# Reading an arginine-rich helix, one substitution at a time

The most striking feature of this site is an arginine on an exposed helix, with two more arginines close by. Beside all that positive charge runs a greasy stripe, so a binder has to satisfy both. The target is a STAS/SEC14 domain-containing protein from Tepidibacillus, and the binder is a 90-residue minibinder. Every structure and every outcome here is computed, judged from modelled complexes; nothing has been measured.

Target sequence: MEHPIIAYPSENRIEWSYRREDSVMLLLELIEKNLLLLQGKPFVFLVDIRLIRYILPDDKKIIFQLIHQIKSHGLVGLAYLVDFRNYIRMQTLISLNQLPFKEVVFKREDEARKYLNDLITDSLKKCIL

Starting binder: DEDDDEEYDEEDLLDMFRDFLDISDDAIDNPDNVSKKQRKVAREVKKKLKEYLKEFINNSEKNEEYIKVILKKVTKLMKKFIKVFRKEKE

Computed backbone of the complex, before any changes:
């Protein structure tokens, strides 16, 4: 029994392990709870969809619904972690998004986390300066 | 080639065609957030995707090398799409 949405407050990051069997109502509840742990601070979001071989319309709907829910709560960047079959597919899908921050797709989780850590570090420096 | 362990099969490529055609249609049919240039590119991409799909379906010998050739063509085409649509993010 794993929690699909986990906050890492010391790194200003929330991670979502996407699974089709998760209830949307549960996901919305969990995202609200995890946002509280960040105390309104700027944060980055990692969406791990590596378990999905083919992204279906319902997958897109759920994923972007959660992003829409959190985008106004201090979200400064997104990374998607995908199976190689979805690398160009996901880049194409997100190219249509109208978000005020960059979205990047990765195949390797260490690269995704490094990108997000660098991004939030740079964002926090701008807030201080 | 030998460093390319990420192997697509026929079903993967057909799924990509379906998804990319749907995405192109969404861009064409959603004029509120799509510039005239972006819609033109989406129509061109849709047309070429249909041509590549027809070529793929009509080929009786779909070995690994042929799938890689079509995949490269589709990927190059979708990178053009991505480049045009990412520029409109401000």
């Amino acid at each position: 029994m794993e929690h699909p949405i986990i906050a890492y407050p010391s790194e200003n990051r929330i991670e979502w392990s996407y699974r089709r069997e998760d209830s949307v109502m549960l996901l919305l509840e969990l995202i609200e709870k995890n946002l509280l742990l960040l105390q309104g601070k700027p944060f980055v979001f990692l969406v791990d969809i590596r378990l999905i071989r083919y992204i279906l319309p319902d997958d897109k709907k759920i994923i972007f619904q959660l992003i829409h829910q959190i985008k106004s709560h201090g979200l400064v960047g997104l990374a998607y972690l995908v199976d190689f079959r979805n690398y160009i597919r996901m880049q194409t899908l997100i190219s249509l998004n109208q978000l005020p921050f960059k979205e990047v797709v990765f195949k390797r989780e260490d690269e995704a986390r490094k990108y997000l850590n660098d991004l939030i570090t740079d964002s926090l420096k701008k807030c201080i300066l | 080639d030998e460093d390319d362990d990420e192997e697509y099969d026929e079903e993967d490529l057909l799924d990509m065609f379906r998804d990319f055609l749907d995405i192109s249609d969404d861009a064409i049919d959603n004029p509120d957030n799509v510039s005239k240039k972006q819609r033109k590119v989406a129509r061109e991409v849709k047309k070429k995707l249909k041509e590549y799909l027809k070529e793929f379906i009509n080929n009786s010998e779909k070995n690994e090398e042929y799938i890689k050739v079509i995949l490269k063509k589709v990927t190059k085409l979708m990178k053009k799409f991505i480049k045009v649509f990412r520029k409109e993010k401000e």

The central arginine is the target's R89, and its neighbors are R53 and R85. In the starting model, binder acids D9 and D12 form salt bridges in this region: D9 with R53, D12 with both R53 and R85. Binder helices 1 and 3 lay F20, I23, M78, F81, I82 and F85 along the target's I88, T92, L93 and L96. Each mutant below is built on the best-ranked design so far, called the template.

## F to Q at position 20, R to I at position 86

Scored F to Q at position 20 with R to I at position 86. Verdict: a large predicted loss, so the template stays. In helix 1, F20 packs against the target's I88, R89 and T92; in helix 3, R86 only grazes S95. The mutant has no reliable modelled pose, so its new contacts can't be read. Swapping a large aromatic for a polar side chain probably costs greasy contact, but the pair isn't separated.

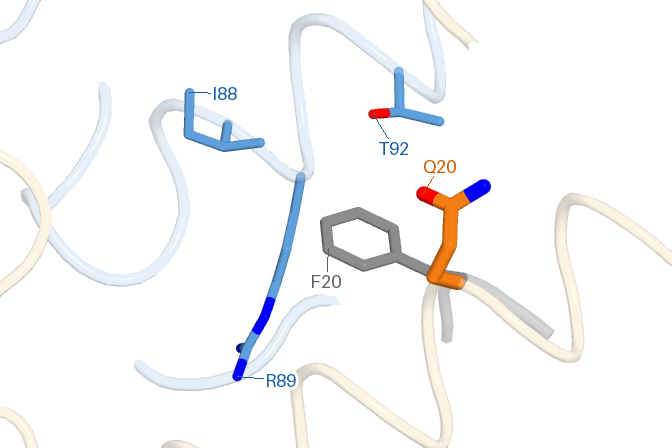
F to Q at position 20 of the binder, with the old side chain in gray, the new one in orange, and target residues I88, R89 and T92 in blue. Dashes in these pictures mark polar contacts in a single prediction; only those that persist from model to model count as bonds in the text.

## F to I at position 85

The F to I mutant at position 85 is built from the template. Toward the target, it is predicted to be much the weaker binder, and it is dropped. F85 sits late in helix 3 and packs on the target's S95 and L96. With isoleucine, the model finds no pose it can stand behind. A likely reason is that isoleucine is smaller and has no aromatic ring, so it fills this spot less well.

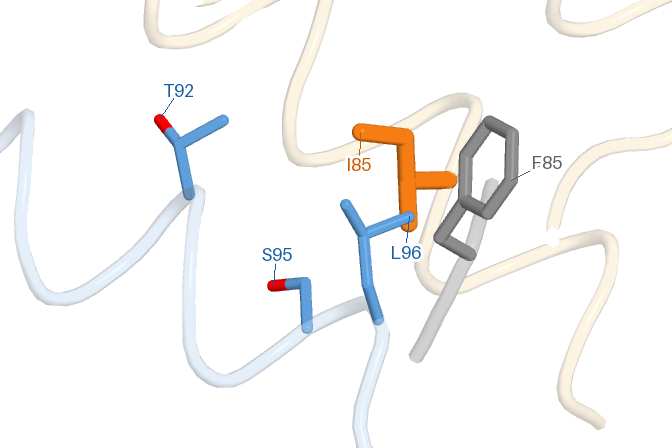
F to I at position 85, shown with target residues T92, S95 and L96.

## D to T at position 12

With D to T at position 12, this binder is predicted to grip the target far worse, and the template is unchanged. D12, in helix 1, forms salt bridges with the target's R53 and R85, while its backbone hydrogen-bonds to R89. No dependable pose emerges for the mutant. Threonine is polar but uncharged, so it can't replace those salt bridges, which plausibly explains the drop.

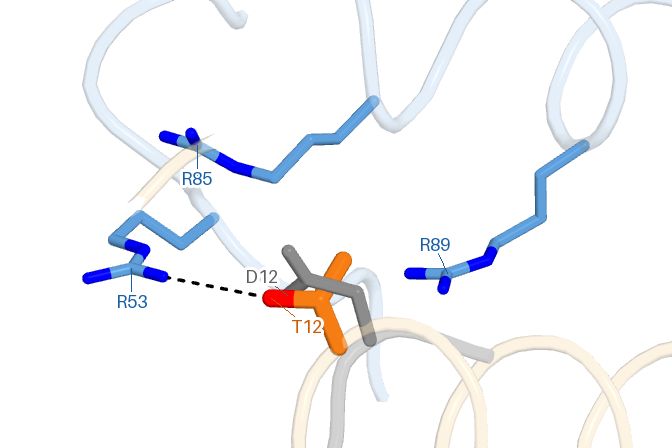
D to T at position 12, shown with target residues R53, R85 and R89.

## R to H at position 86, K to Y at position 89

Per the model, binding after R to H at position 86 and K to Y at position 89 moves downward relative to the template, which stays in place. H86 grazes the target's S95 just as R86 does. The bigger change is at the binder's C-terminal end, where K89 packs on S95 and its side chain hydrogen-bonds to the backbone of I94. Y89 packs on P100, F101 and K102 instead. Losing that hydrogen bond may matter, though the two substitutions arrive together.

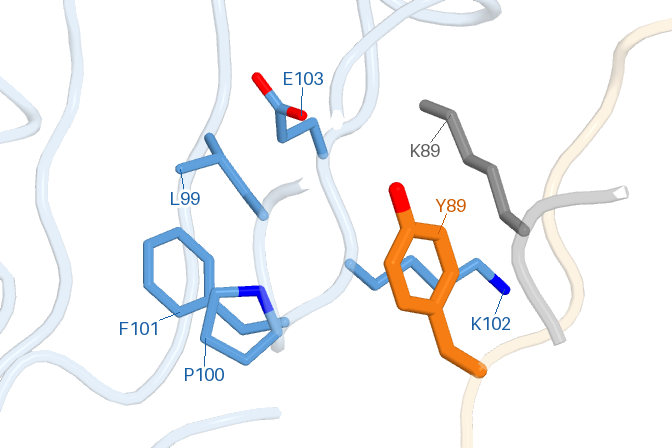
K to Y at position 89, with the old binder laid onto the new pose, near target residues L99, P100, F101, K102 and E103.

## I to V at position 82

Scored I to V at position 82. Verdict: a large predicted loss, and the substitution isn't kept. I82, in helix 3, packs on the target's I88, Q91 and T92. V82 keeps Q91 and T92 but loses I88, and the salt bridge between binder E6 and target K107 disappears too. Valine is one carbon shorter, which probably leaves it short of I88.

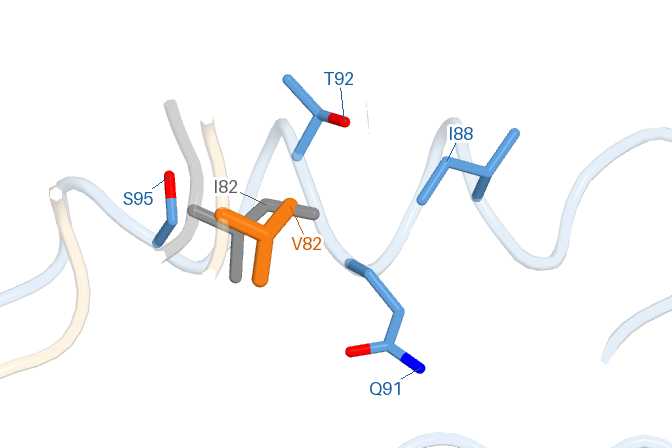
I to V at position 82, shown with target residues I88, Q91, T92 and S95.

## D to E at position 12, F to Y at position 85

The mutant with D to E at position 12 and F to Y at position 85 is built from the template. Toward the target, it is predicted to be much the weaker binder, so neither change is carried forward. D12 holds the salt bridges to R53 and R85, and F85 packs on S95 and L96. Again there is no pose firm enough to read. Glutamate keeps the charge but is longer, and tyrosine adds a polar hydroxyl to a greasy contact; either could hurt, and this mutant can't say which.

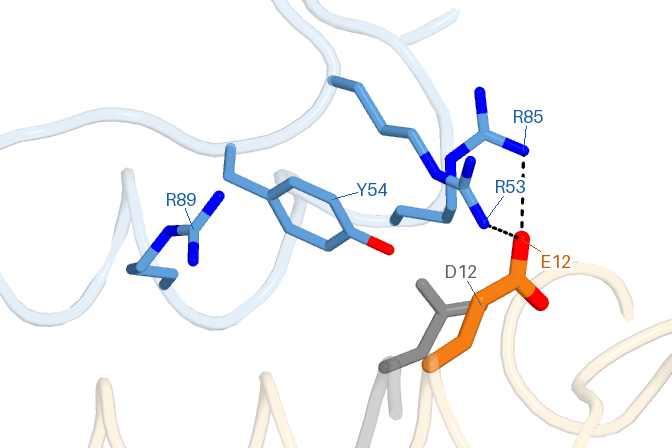
D to E at position 12, shown with target residues R53, Y54, R85 and R89.

## D to S at position 15, R to K at position 43

With D to S at position 15 and R to K at position 43, this binder is predicted to grip the target better. Both substitutions join the template. D15, in helix 1, packs on the target's Y54. S15 does the same and adds a hydrogen bond to R89. Position 43, in helix 2, has no steady target contact before or after. The new hydrogen bond is the likelier source of the gain, but the pair is untested apart.

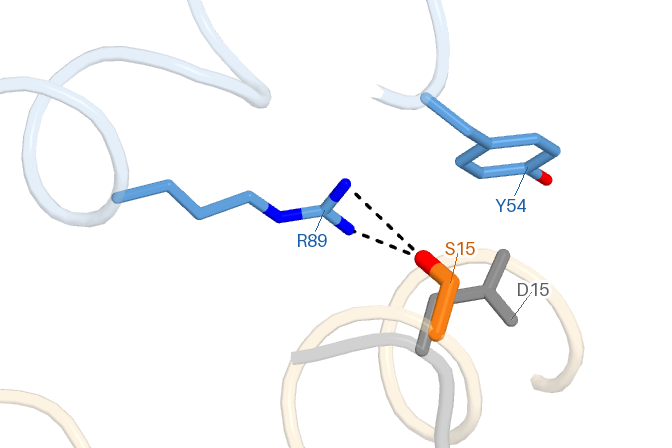
D to S at position 15, shown with target residues Y54 and R89.

## D to E at position 19

Per the model, binding after D to E at position 19 moves downward relative to the template, which is retained. In the template, D19 of helix 1 forms a salt bridge with the target's R89. E19 loses it and only brushes I55, K60 and L93. The charge is the same, so the extra length of glutamate is the probable culprit.

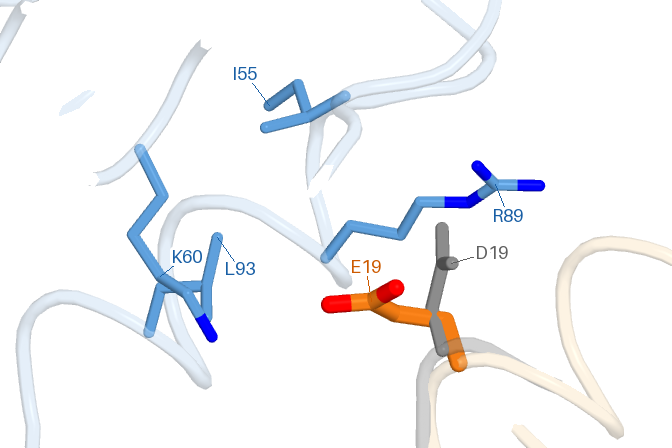
D to E at position 19, shown with target residues I55, K60, R89 and L93.

## D to E at position 12, K to V at position 89

Scored D to E at position 12 with K to V at position 89. Verdict: a large predicted loss, with nothing carried forward. E12 still packs on the target's Y54 and R85 but loses the salt bridges to R53 and R85. V89 packs on F101 and K102, as K89 does in this template. Elsewhere, D9 loses its salt bridge with R53, and Y8 its hydrogen bond to the backbone of F84. The longer acid seems to suit this spot poorly, although valine's share is unknown.

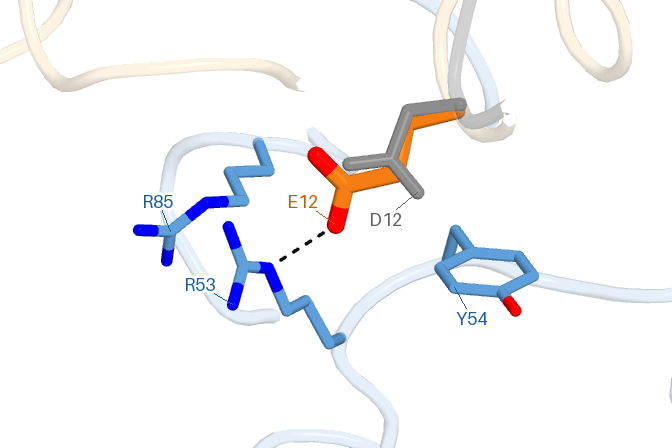
D to E at position 12, with the old binder laid onto the new pose, near target residues R53, Y54 and R85.

## A to V at position 27, K to R at position 89

The mutant with A to V at position 27 and K to R at position 89 is built from the template. Toward the target, it is predicted to be the stronger binder, and it becomes the new template. V27, in helix 1, now just reaches L96, where A27 has no steady contact. R89 trades packing on F101 and K102 for side-chain hydrogen bonds to the backbone of I94 and N97. Those bonds may account for the gain, but the two changes come as a pair.

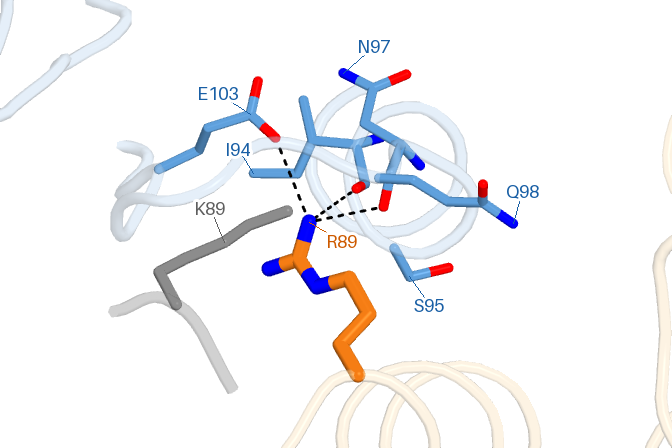
K to R at position 89, with the old binder laid onto the new pose, near target residues I94, S95, N97, Q98 and E103.

## F to L at position 85

With F to L at position 85, this binder is predicted to grip the target far worse, and phenylalanine stays. L85 still packs on S95 and L96, so its own contacts don't explain the size of the drop. Nearby, F20 loses T92, and F81 loses both T92 and L96. Perhaps the smaller, non-aromatic side chain supports its neighbors less well.

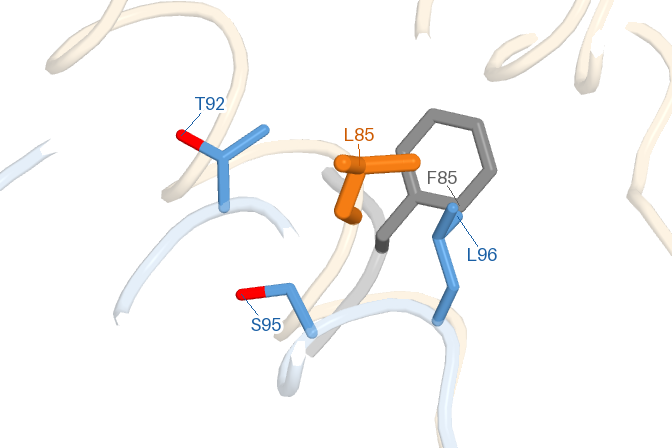
F to L at position 85, shown with target residues T92, S95 and L96.

## Y to H at position 8, R to Y at position 86

Per the model, binding after Y to H at position 8 and R to Y at position 86 moves downward relative to the template, which is kept. H8, in the N-terminal loop, still packs on the target's F84 and R85 but loses the hydrogen bond to the backbone of F84. Y86 rests against S95 as R86 does. The lost hydrogen bond is a reasonable suspect, though not an isolated one.

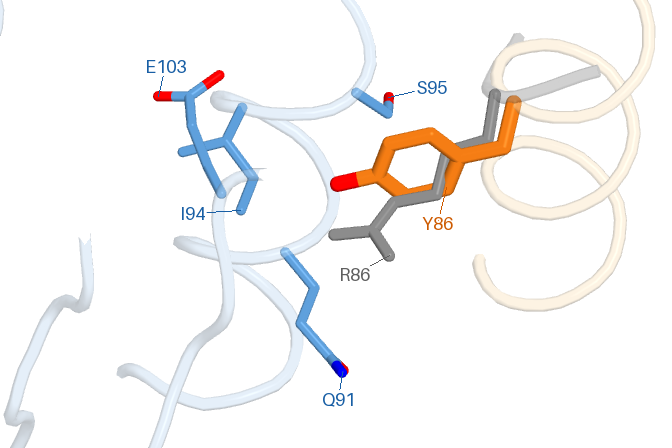
R to Y at position 86, shown with target residues Q91, I94, S95 and E103.

## S to D at position 15, V to A at position 27

Scored S to D at position 15 with V to A at position 27. Verdict: a large predicted loss, and S15 and V27 remain. D15 keeps its packing on Y54 but not the hydrogen bond to the target's R89, while A27 gives up the slight touch on L96. D12 also loses its hydrogen bond to Y54. The missing bond to R89 may contribute, but the blame can't be divided.

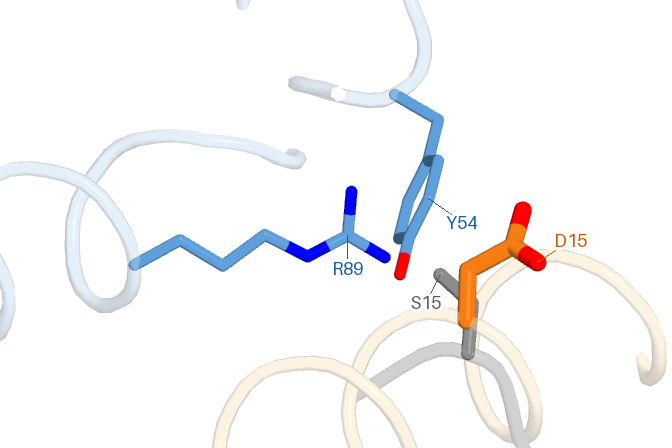
S to D at position 15, shown with target residues Y54 and R89.

## Y to S at position 8, R to W at position 89

The mutant with Y to S at position 8 and R to W at position 89 is built from the template. Toward the target, it is predicted to be much the weaker binder, so both are dropped. Y8 packs on F84 and R85 and hydrogen-bonds to the backbone of F84; R89 hydrogen-bonds to the backbone of I94 and N97. The mutant yields no pose worth interpreting. Serine is far smaller than tyrosine, and tryptophan lacks arginine's charge, so either may hurt.

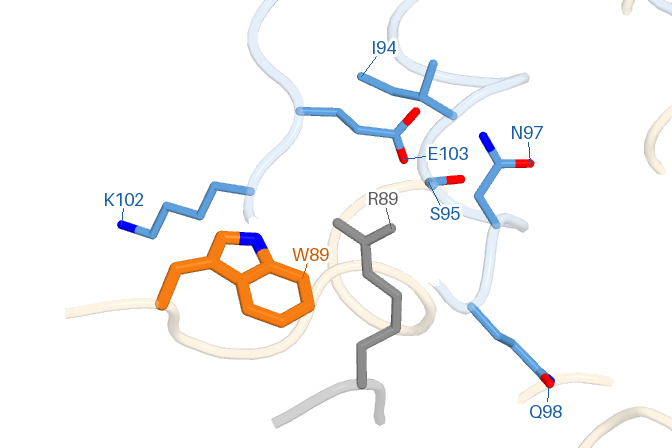
R to W at position 89, laid onto the earlier design's pose, near target residues I94, S95, N97, Q98, K102 and E103.

## I to Q at position 23, R to I at position 89

With I to Q at position 23 and R to I at position 89, this binder is predicted to grip the target worse, and the template holds. Q23, in helix 1, still packs on T92 and L93, but with a polar side chain in a greasy place. I89 swaps the hydrogen bonds to I94 and N97 for packing on P100 and F101. Both changes look unfavorable, and their effects aren't separated.

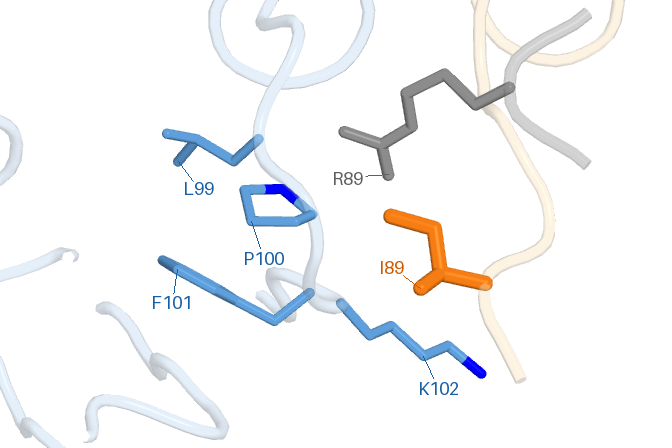
R to I at position 89, with the old binder laid onto the new pose, near target residues L99, P100, F101 and K102.

## M to L at position 16

Per the model, binding after M to L at position 16 moves upward relative to the template, and the leucine is kept. M16, in helix 1, only skims the target's I88 and R89; L16 packs on both. Farther off, E2 gains a salt bridge with R108, and Y8 a hydrogen bond to the backbone of R85. Leucine's branched, greasy side chain probably suits this spot better.

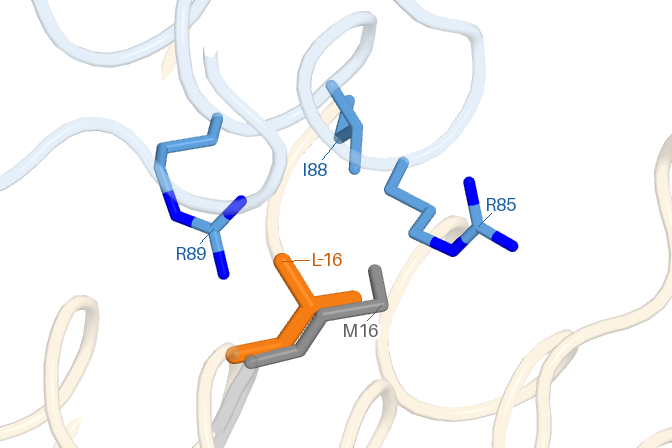
M to L at position 16, shown with target residues R85, I88 and R89.

## The final design

This last mutant is the overall best, predicted to be far better than the start. It carries L16, S15, V27, K43 and R89.

Final binder: DEDDDEEYDEEDLLSLFRDFLDISDDVIDNPDNVSKKQRKVAKEVKKKLKEYLKEFINNSEKNEEYIKVILKKVTKLMKKFIKVFRKERE

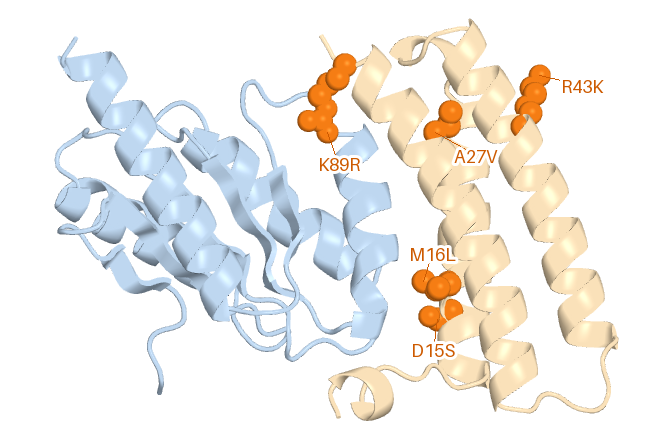
The whole final complex, with the target in pale blue, the binder in pale orange, and side chains that differ from the start as orange spheres.

## What this target wants from a binder

The predictions favor short acids facing the arginines. D12 pairs with R53 and R85, and D19 with R89. Glutamate at position 19 scores worse on its own; at position 12 it loses both times, though always with a partner change. Losing the charge at position 12, as threonine does, is also costly. Yet not every position near R89 wants an acid: position 15 favors serine over aspartate, with partner changes in both comparisons.

Along I88, T92, L93 and L96, the predictions favor well-filled greasy contacts. Position 85 wants phenylalanine: isoleucine and leucine each fail alone, and tyrosine fails in company. Position 82 wants isoleucine rather than valine, and position 16 leucine rather than methionine. Polar glutamine at positions 20 and 23 appears only in losing pairs, so avoiding it there is sensible but less certain. M78 and F81 make contacts too, but were never varied.

At the edges, position 89 appears to want a long, positive side chain that can hydrogen-bond to the backbone near I94 and N97. Arginine is in a winning pair, while tyrosine, valine, tryptophan and isoleucine are all in losing ones. Tyrosine at position 8 looks worth keeping for the same cautious reason: histidine and serine both lose, each alongside another change.